Mutations in a minibinder against a Mycoplasmopsis cynos sialidase family protein

The binder covered a surface of beta strands and adjoining loops on a sialidase family protein from Mycoplasmopsis cynos. This surface offered backbone hydrogen bonds alongside hydrophobic, aromatic and charged side chains. The 64-residue minibinder met it with two strands, their connecting loop and a helix. All structures and binding effects described here were computed, not measured.

Target sequence: MGIPAYYLYSDDYGNSWKRQNVSFPRNLTESSMIEAKDGSIYWLLRNDRGFGATTAKHWITKSVDGGKTWINPNGDTGSNGKDLNIGNKNFDGNVFSGIGYFNLKGKDYFIFSIAKDNIRRNGSLFITDSTFNDATELFDYDFMLNQSWQKWTFCL

Starting binder sequence: HPSPGYTIESMTVVIQGPRILAALYVRKDDDDDDDDDDEEEEIEKAIQLAARLATRIARRRLRR

In silico complex, binder last:
């Protein structure tokens, strides 16, 4: 059991704000949200299991009701989210990762970055469909580890 | 704009009509492992700081 994840929300166009805690079975810290074309919200959260942890994986979850409830994006009703799957590799997941989204020819795609080592280098960009069951590495880059990933949206 | 001693880690905003969500994390600057009982107070301070930033971001997007 870890510290609850949270987000801030307003229901009056930003005139007043509240905090919403959400319980996940992980210790989660930095996070990013993005909205898909159908109005679903995807929330990627950093799993901060300490520097150098080899089993830490970021957490991904989805809401279809404006953040009021959260579900596993792959449809599994046994959990309210899932570990971010990047194949068979256990990368050090301590580095914050942003999330990007685009819809191409009616199909939703999500992109995110992962540091391949625990010193904030060997960054790789991955792409996945909306289930987040498997992600495919697109390319390797170093310079993007220090940038906000919310700005990487492929608009078509 | 962060307050002294705190850093806002990442901020993303989703806007769905009057409802705005802001994903963020507040980390205390440079004070490693001063594992004290003020975490809830720090989160409340973060709400005040983040609300100004999130409101500015959301209103800029809505006025477009």
């Amino acid at each position: 059991m870890g510290i609850p994840a949270y987000y801030l929300y307003s229901d009056d166009y930003g005139n007043s704000w509240k905090r919403q805690n959400v319980s996940f079975p992980r210790n989660l810290t930095e996070s990013s949200m993005i909205e898909a074309k159908d109005g679903s919200i995807y929330w990627l959260l950093r799993n901060d299991r300490g520097f150098g942890a080899t089993t830490a994986k970021h957490w991904i979850t989805k809401s279809v009701d404006g953040g009021k409830t959260w579900i596993n994006p792959n449809g599994d009703t046994g959990s309210n989210g899932k570990d971010l799957n990047i194949g068979n590799k256990n990368f050090d997941g301590n580095v914050f990762s942003g999330i990007g989204y685009f819809n191409l020819k009616g199909k939703d795609y999500f992109i995110f970055s992962i540091a391949k080592d625990n010193i904030r280098r060997n960054g790789s960009l991955f792409i996945t469909d909306s289930t987040f069951n498997d992600a495919t590495e697109l390319f390797d880059y170093d310079f993007m580890l220090n940038q906000s990933w919310q700005k990487w949206t492929f608009c078509l | 704009h962060p307050s002294p001693g705190y850093t806002i880690e990442s901020m993303t905003v989703v806007i769905q009509g009057p409802r705005i969500l802001a994903a963020l994390y507040v980390r205390k600057d440079d004070d490693d492992d001063d594992d004290d009982d003020d975490e809830e107070e720090e989160i409340e301070k973060a709400i005040q700081l983040a609300a100004r930033l999130a409101t500015r971001i959301a209103r800029r997007r809505l006025r477009r």

Each mutant was made from, and compared with, the working design, meaning the best binder up to that point. Mutated positions always belong to the binder.

The first mutant combined L to V at position 24, in the second strand, with I to E at position 43, in the helix. L24 had rested against target Y6 and L8, while I43 had grazed target R19. The mutant was predicted to be a better binder and became the working design. V24 and E43 kept the same partners, and binder R59 gained a hydrogen bond to the target Y13 backbone. Valine's preference for strands may have helped, but neither mutation was tested alone.

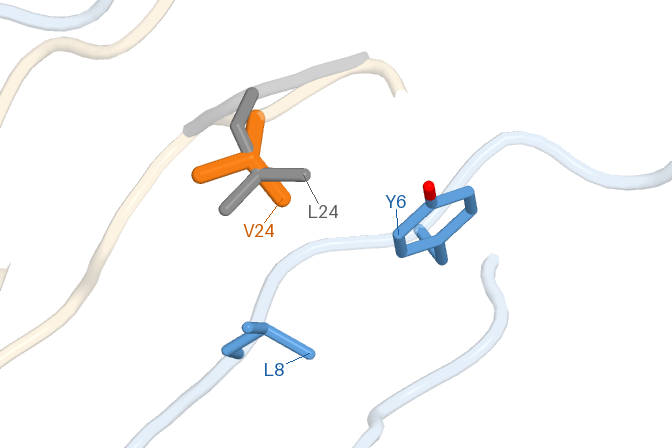
L to V at position 24 beside target Y6 and L8, with the old side chain gray, the new one orange and target residues blue. Each close-up shows one of several predicted models, with close polar atoms joined by dashes; the discussion ignores those that don't recur across predictions.

Three second-strand mutations came together: I to H at position 20, L to Y at position 21 and V to F at position 26. I20 had touched target Y13 and W17, L21 had touched target Y7, M33 and I41, and the V26 backbone had bonded to target Y6. With these, the binder was expected to bind less avidly. Those contacts survived and Y21 added a hydrogen bond to target G66, but binder V14 lost target E35 and I41. The larger tyrosine may have crowded the neighboring strand.

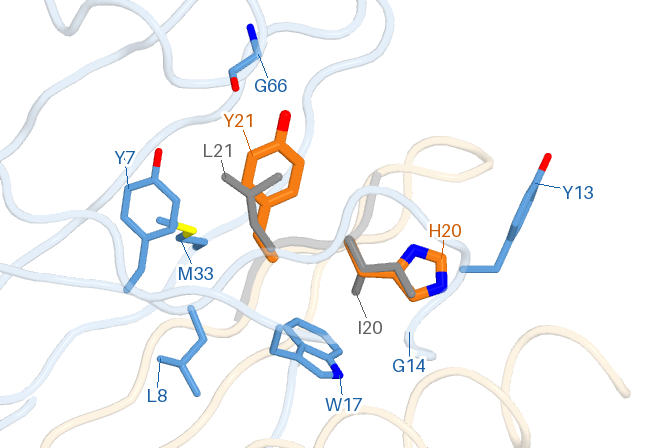
L to Y at position 21 and I to H at position 20, near target Y7, Y13, W17 and M33.

Another mutant carried S to N at position 10, in the first strand, R to E at position 19, in the second, and L to M at position 21. The serine had touched target F96, and the leucine target Y7, M33 and I41. The arginine had formed a salt bridge with target D11, lain against target Y9 and bonded to the target G66 backbone. Predicted binding was far worse. E19 lost all of these arginine contacts and put a negative charge near target D11. That probably outweighed new contacts from N10 to target E30 and M21 to target W70.

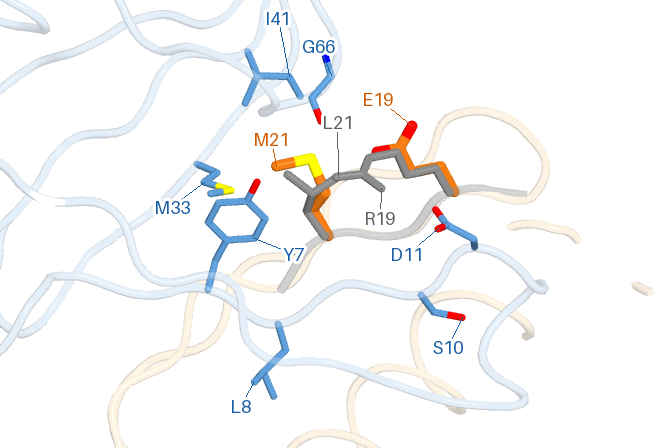
L to M at position 21 and R to E at position 19, near target Y7, D11, M33 and G66.

A to L at position 54 enlarged a helix residue lying against target W17. The mutant looked like a worse binder in the model. L54 still met the tryptophan, but several contacts elsewhere disappeared, including binder T55 against target G14, suggesting that the bulk disturbed the helix's fit.

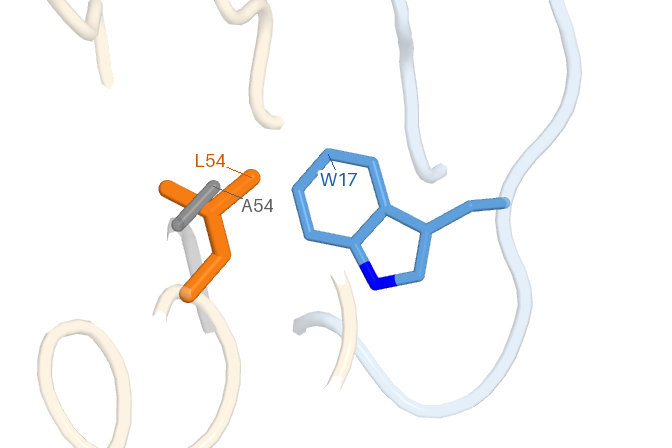
A to L at position 54 beside target W17.

R to Q at position 19 replaced only the arginine that had engaged target Y9, D11 and G66. With it, the binder was predicted to bind less avidly. Q19 made just a hydrogen bond to target D11, and binder P18 lost its backbone bond to target D12. Glutamine apparently lacked the necessary charge and reach.

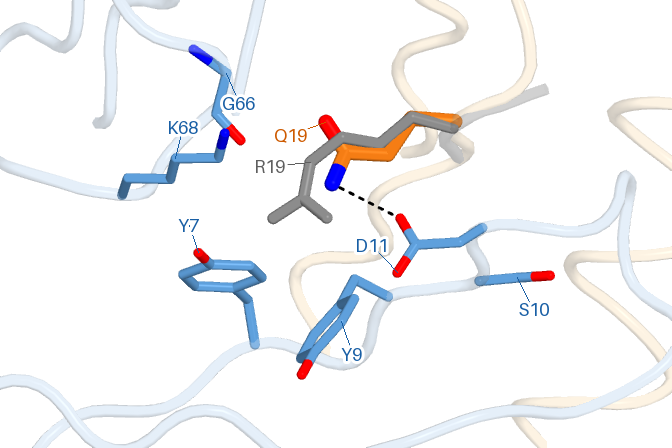
R to Q at position 19 near target Y9, D11 and G66.

E to A at position 9 changed a first-strand glutamate that had sat against target E30. Given this mutation, the binder was expected to bind better, and it became the working design. A9 kept the contact, binder S10 bonded to the target S31 backbone, and binder R27 formed a salt bridge with target E30. Relief of repulsion between the two glutamates was the likely cause.

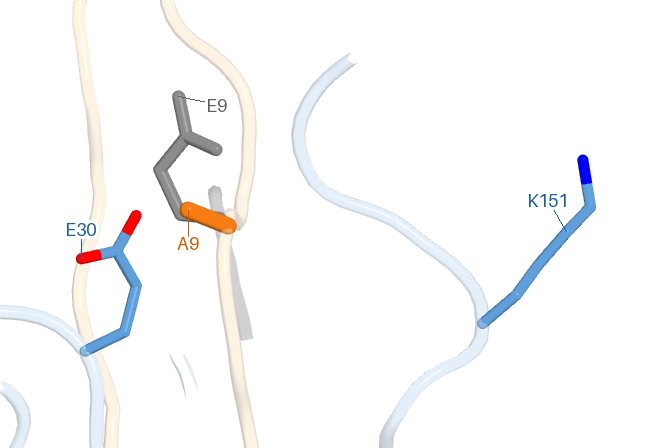
E to A at position 9 with target E30 and K151.

R to V at position 19 was paired with A to R at position 22. The original arginine had held target Y9, D11 and G66, and A22 had paired backbones with target L8. The mutant looked like a far worse binder in the prediction. It could not be placed reliably on the target, so no new contacts were available to explain the result.

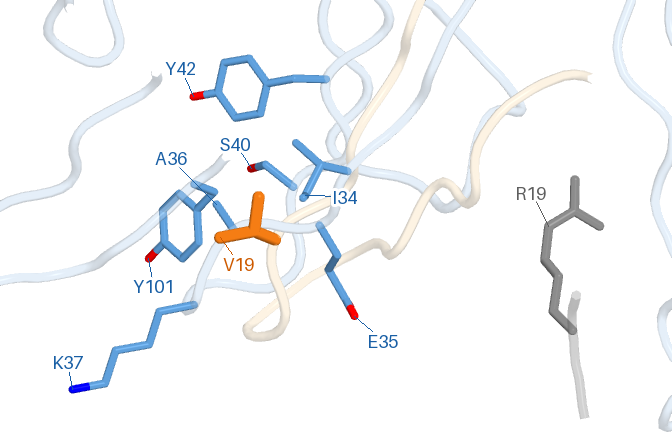
R to V at position 19, overlaid on the working design's pose, with target I34, E35, K37 and Y42.

S to D at position 10, V to I at position 14 and I to V at position 20 altered both strands. The serine had contacted target E30, S31 and F96, V14 target M33, I34, E35 and I41, and I20 target S10, Y13 and W17. With these, the binder was expected to bind far less avidly. I14 and V20 kept their partners, whereas D10 traded the serine's contacts for a salt bridge with target K151, perhaps repelled by target E30.

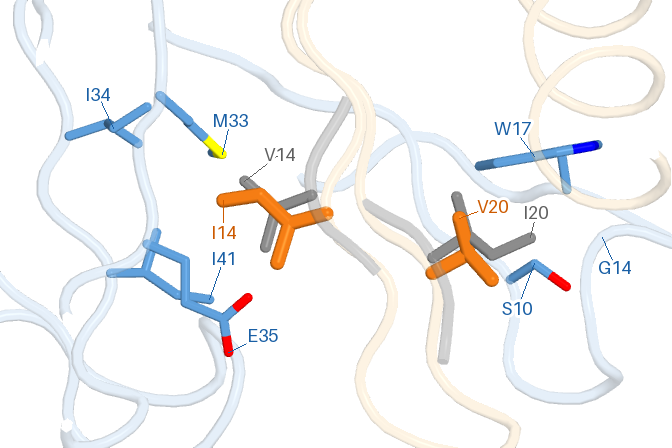
I to V at position 20 and V to I at position 14, near target W17, M33 and I41.

Y to H at position 25 accompanied A to R at position 51. Y25, in the second strand, had covered target T29 and E30, and A51, in the helix, had touched target W17. Computed binding was far worse. The binder shifted and H25 lost target T29, although R51 still met the tryptophan. Either the smaller ring or the bulky arginine could have been responsible.

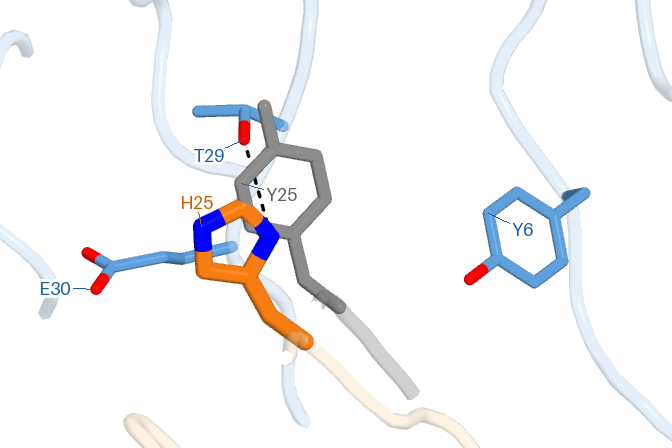
Y to H at position 25 near target Y6, T29 and E30.

R to T at position 61 changed a helix residue with no persistent target contact. The mutant looked like a worse binder in the model. T61 also had no lasting partner, and binder S10 lost its bond to target S31. Threonine suits helices poorly, but local contacts did not explain the result.

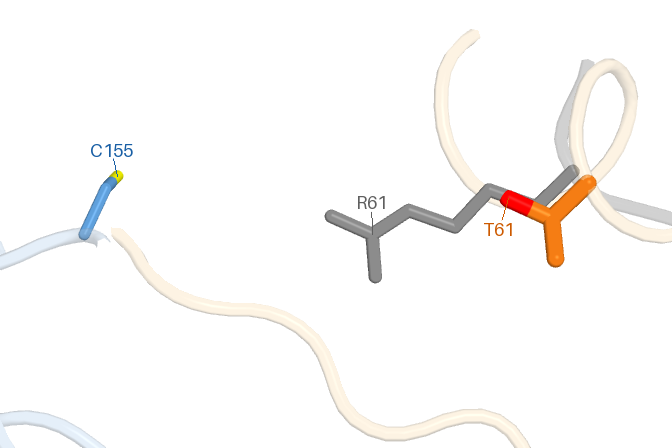
R to T at position 61 with target C155.

Y to F at position 25 and A to T at position 54 replaced the tyrosine on target T29 and E30 and the alanine on target W17. With both, the binder was predicted to bind far less avidly. F25 lost target T29, and although T54 stayed on the tryptophan, binder R59 lost its bonds to target Y13 and N15. The missing hydroxyl and a branched residue in the helix may both have contributed.

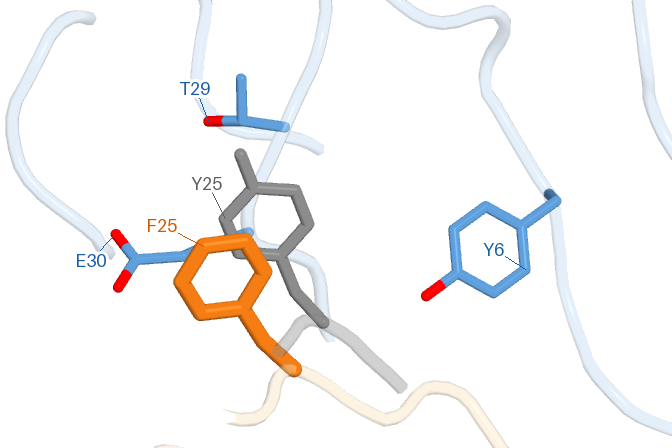
Y to F at position 25 near target Y6, T29 and E30.

P to N at position 18 came with E to F at position 44. The loop proline had made backbone bonds to target D12 and Y13, while E44, in the helix, had no regular partner. The binder was expected to bind about as before, and neither mutation was kept. N18 retained only the bond to target Y13 and F44 stayed unengaged, suggesting some tolerance in the loop.

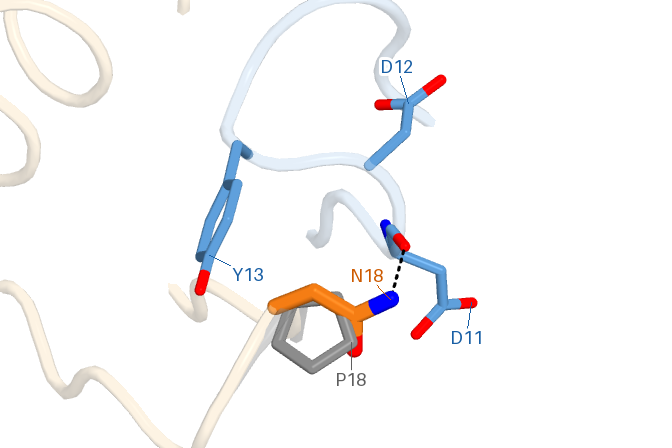
P to N at position 18 beside target D11, D12 and Y13.

S to N at position 10 was combined with the reversion V to L at position 24. The serine had contacted target E30, S31 and F96, and the valine target L8. The mutant was predicted to be a worse binder. L24 reached target Y6 again, but N10 kept only target F96. Asparagine may have fitted less well than serine, though the reversion could also have mattered.

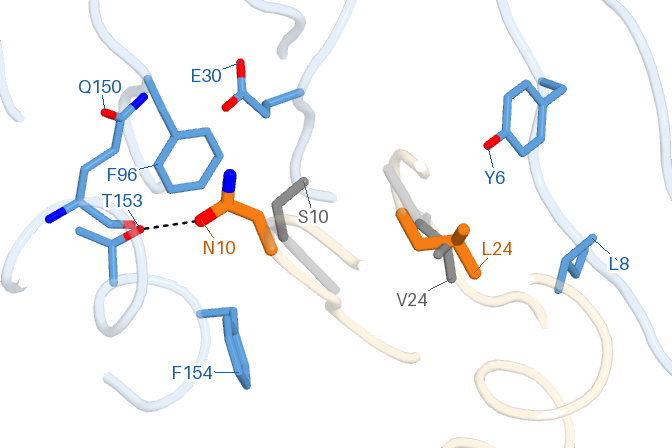
S to N at position 10 and V to L at position 24, near target Y6, L8, E30 and F96.

T to V at position 12 changed a first-strand residue that had touched target S32 and bonded to the target M33 backbone. With it, modelled binding was essentially unchanged, and the mutation was not kept. V12 lay against both residues without the hydrogen bond, so added packing may have offset the loss.

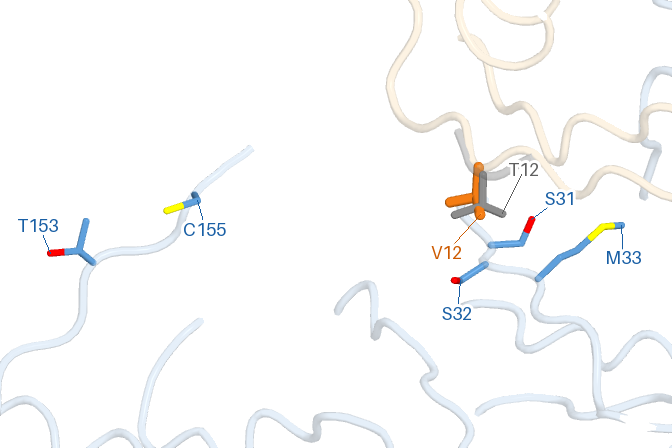
T to V at position 12 beside target S31, S32 and M33.

I to N at position 15 was joined by R to K at position 19. The first-strand isoleucine had only brushed target E35, while the arginine had engaged target Y9, D11 and G66. Given these, the binder was expected to bind worse. N15 remained peripheral. K19 kept the salt bridge but lost target Y9 and the hydrogen bond to target G66, suggesting that charge alone could not replace arginine.

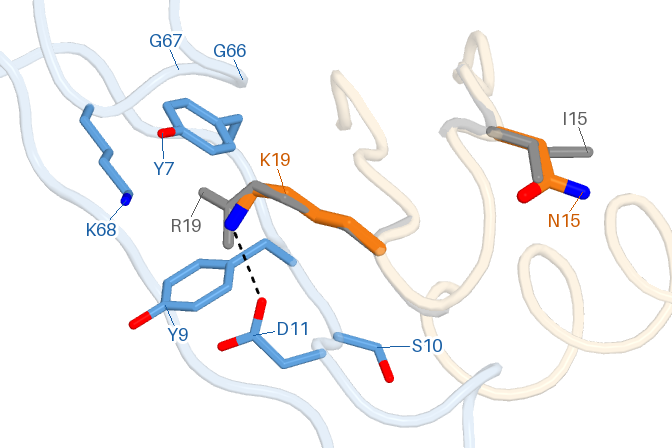
R to K at position 19 and I to N at position 15, with target Y9, D11 and G66.

R to N at position 61 again replaced the helix arginine that lacked a stable target partner. The mutant looked like a worse binder by computation. N61 found no partner either, and binder A9 and S10 lost contact with target E30. An indirect effect through helix stability was plausible, since asparagine, like threonine, favors helices less than arginine does.

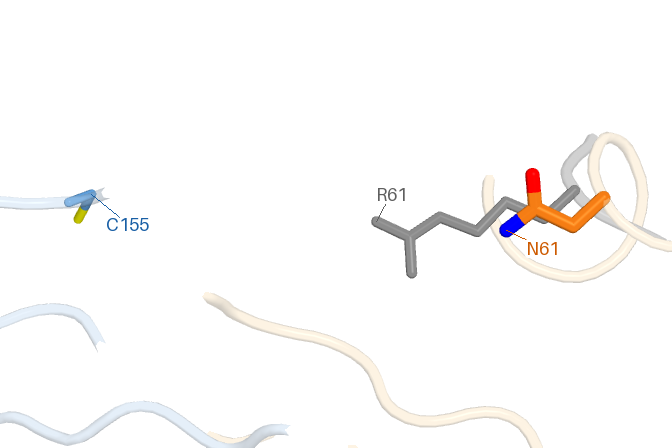
R to N at position 61 with target C155.

T to S at position 12, I to V at position 15 and L to I at position 21 were made together. T12 had contacted target S32 and M33, I15 had skimmed target E35, and L21 had touched target Y7, M33 and I41. With these, the binder was predicted to bind more avidly, and all three were kept. S12 preserved the hydrogen bond and added packing against target M33, V15 stayed marginal, and I21 exchanged target I41 for G66. Binder A23 reached target W43, and the binder V24 backbone bonded to target Y6. The strands may have settled more closely, though no single mutation could be credited.

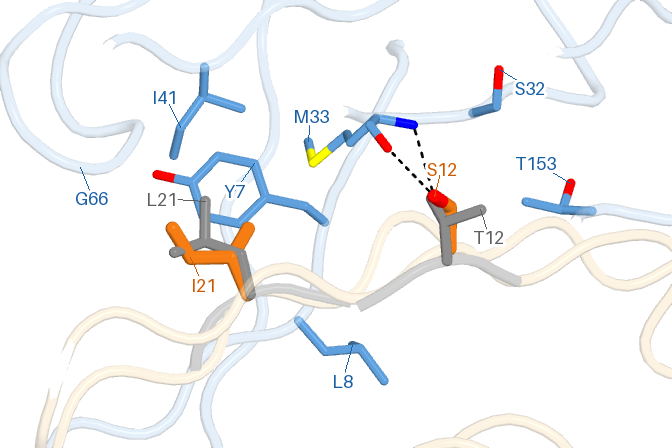
L to I at position 21 and T to S at position 12, near target Y7, S32, M33 and G66.

That mutant was the best design overall, carrying A9, S12, V15, I21, V24 and E43. It was predicted to bind far better than the starting binder, with a confidently modelled interface.

Final binder sequence: HPSPGYTIASMSVVVQGPRIIAAVYVRKDDDDDDDDDDEEEEEEKAIQLAARLATRIARRRLRR

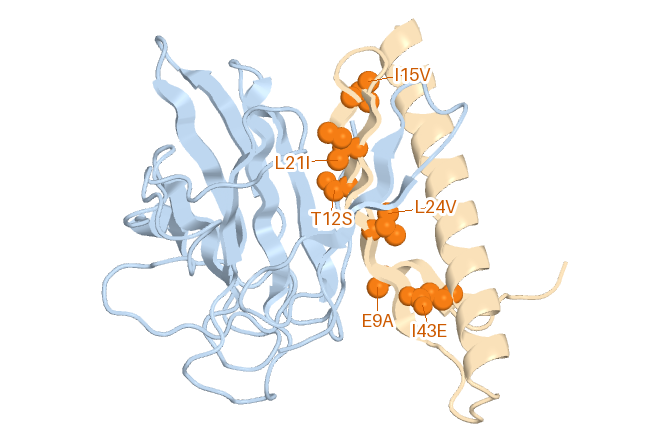
The final complex, with the target pale blue, the binder pale orange and side chains that differ from the start as orange spheres.

Overall, the predictions favored a binder whose second strand paired backbones with target L8 and S10, with compact hydrophobic residues at binder positions 14, 20, 21 and 24 covering the surface around target M33, W17, Y7 and L8. They favored arginine at position 19, which combined a salt bridge, packing and a hydrogen bond; every mutant lacking it fared worse. Near target E30 they preferred small, uncharged residues at positions 9 and 10 and tyrosine at 25, although 10 and 25 were changed only alongside other positions. In the helix they favored alanine against target W17 at position 54, and less certainly at 51, and arginine at 61 despite its lack of contacts. Positions 12 and 18 tolerated some change. The features to avoid, on these predictions, were acidic side chains near target D11 or E30, helix bulk against target W17, and residues likely to weaken the helix.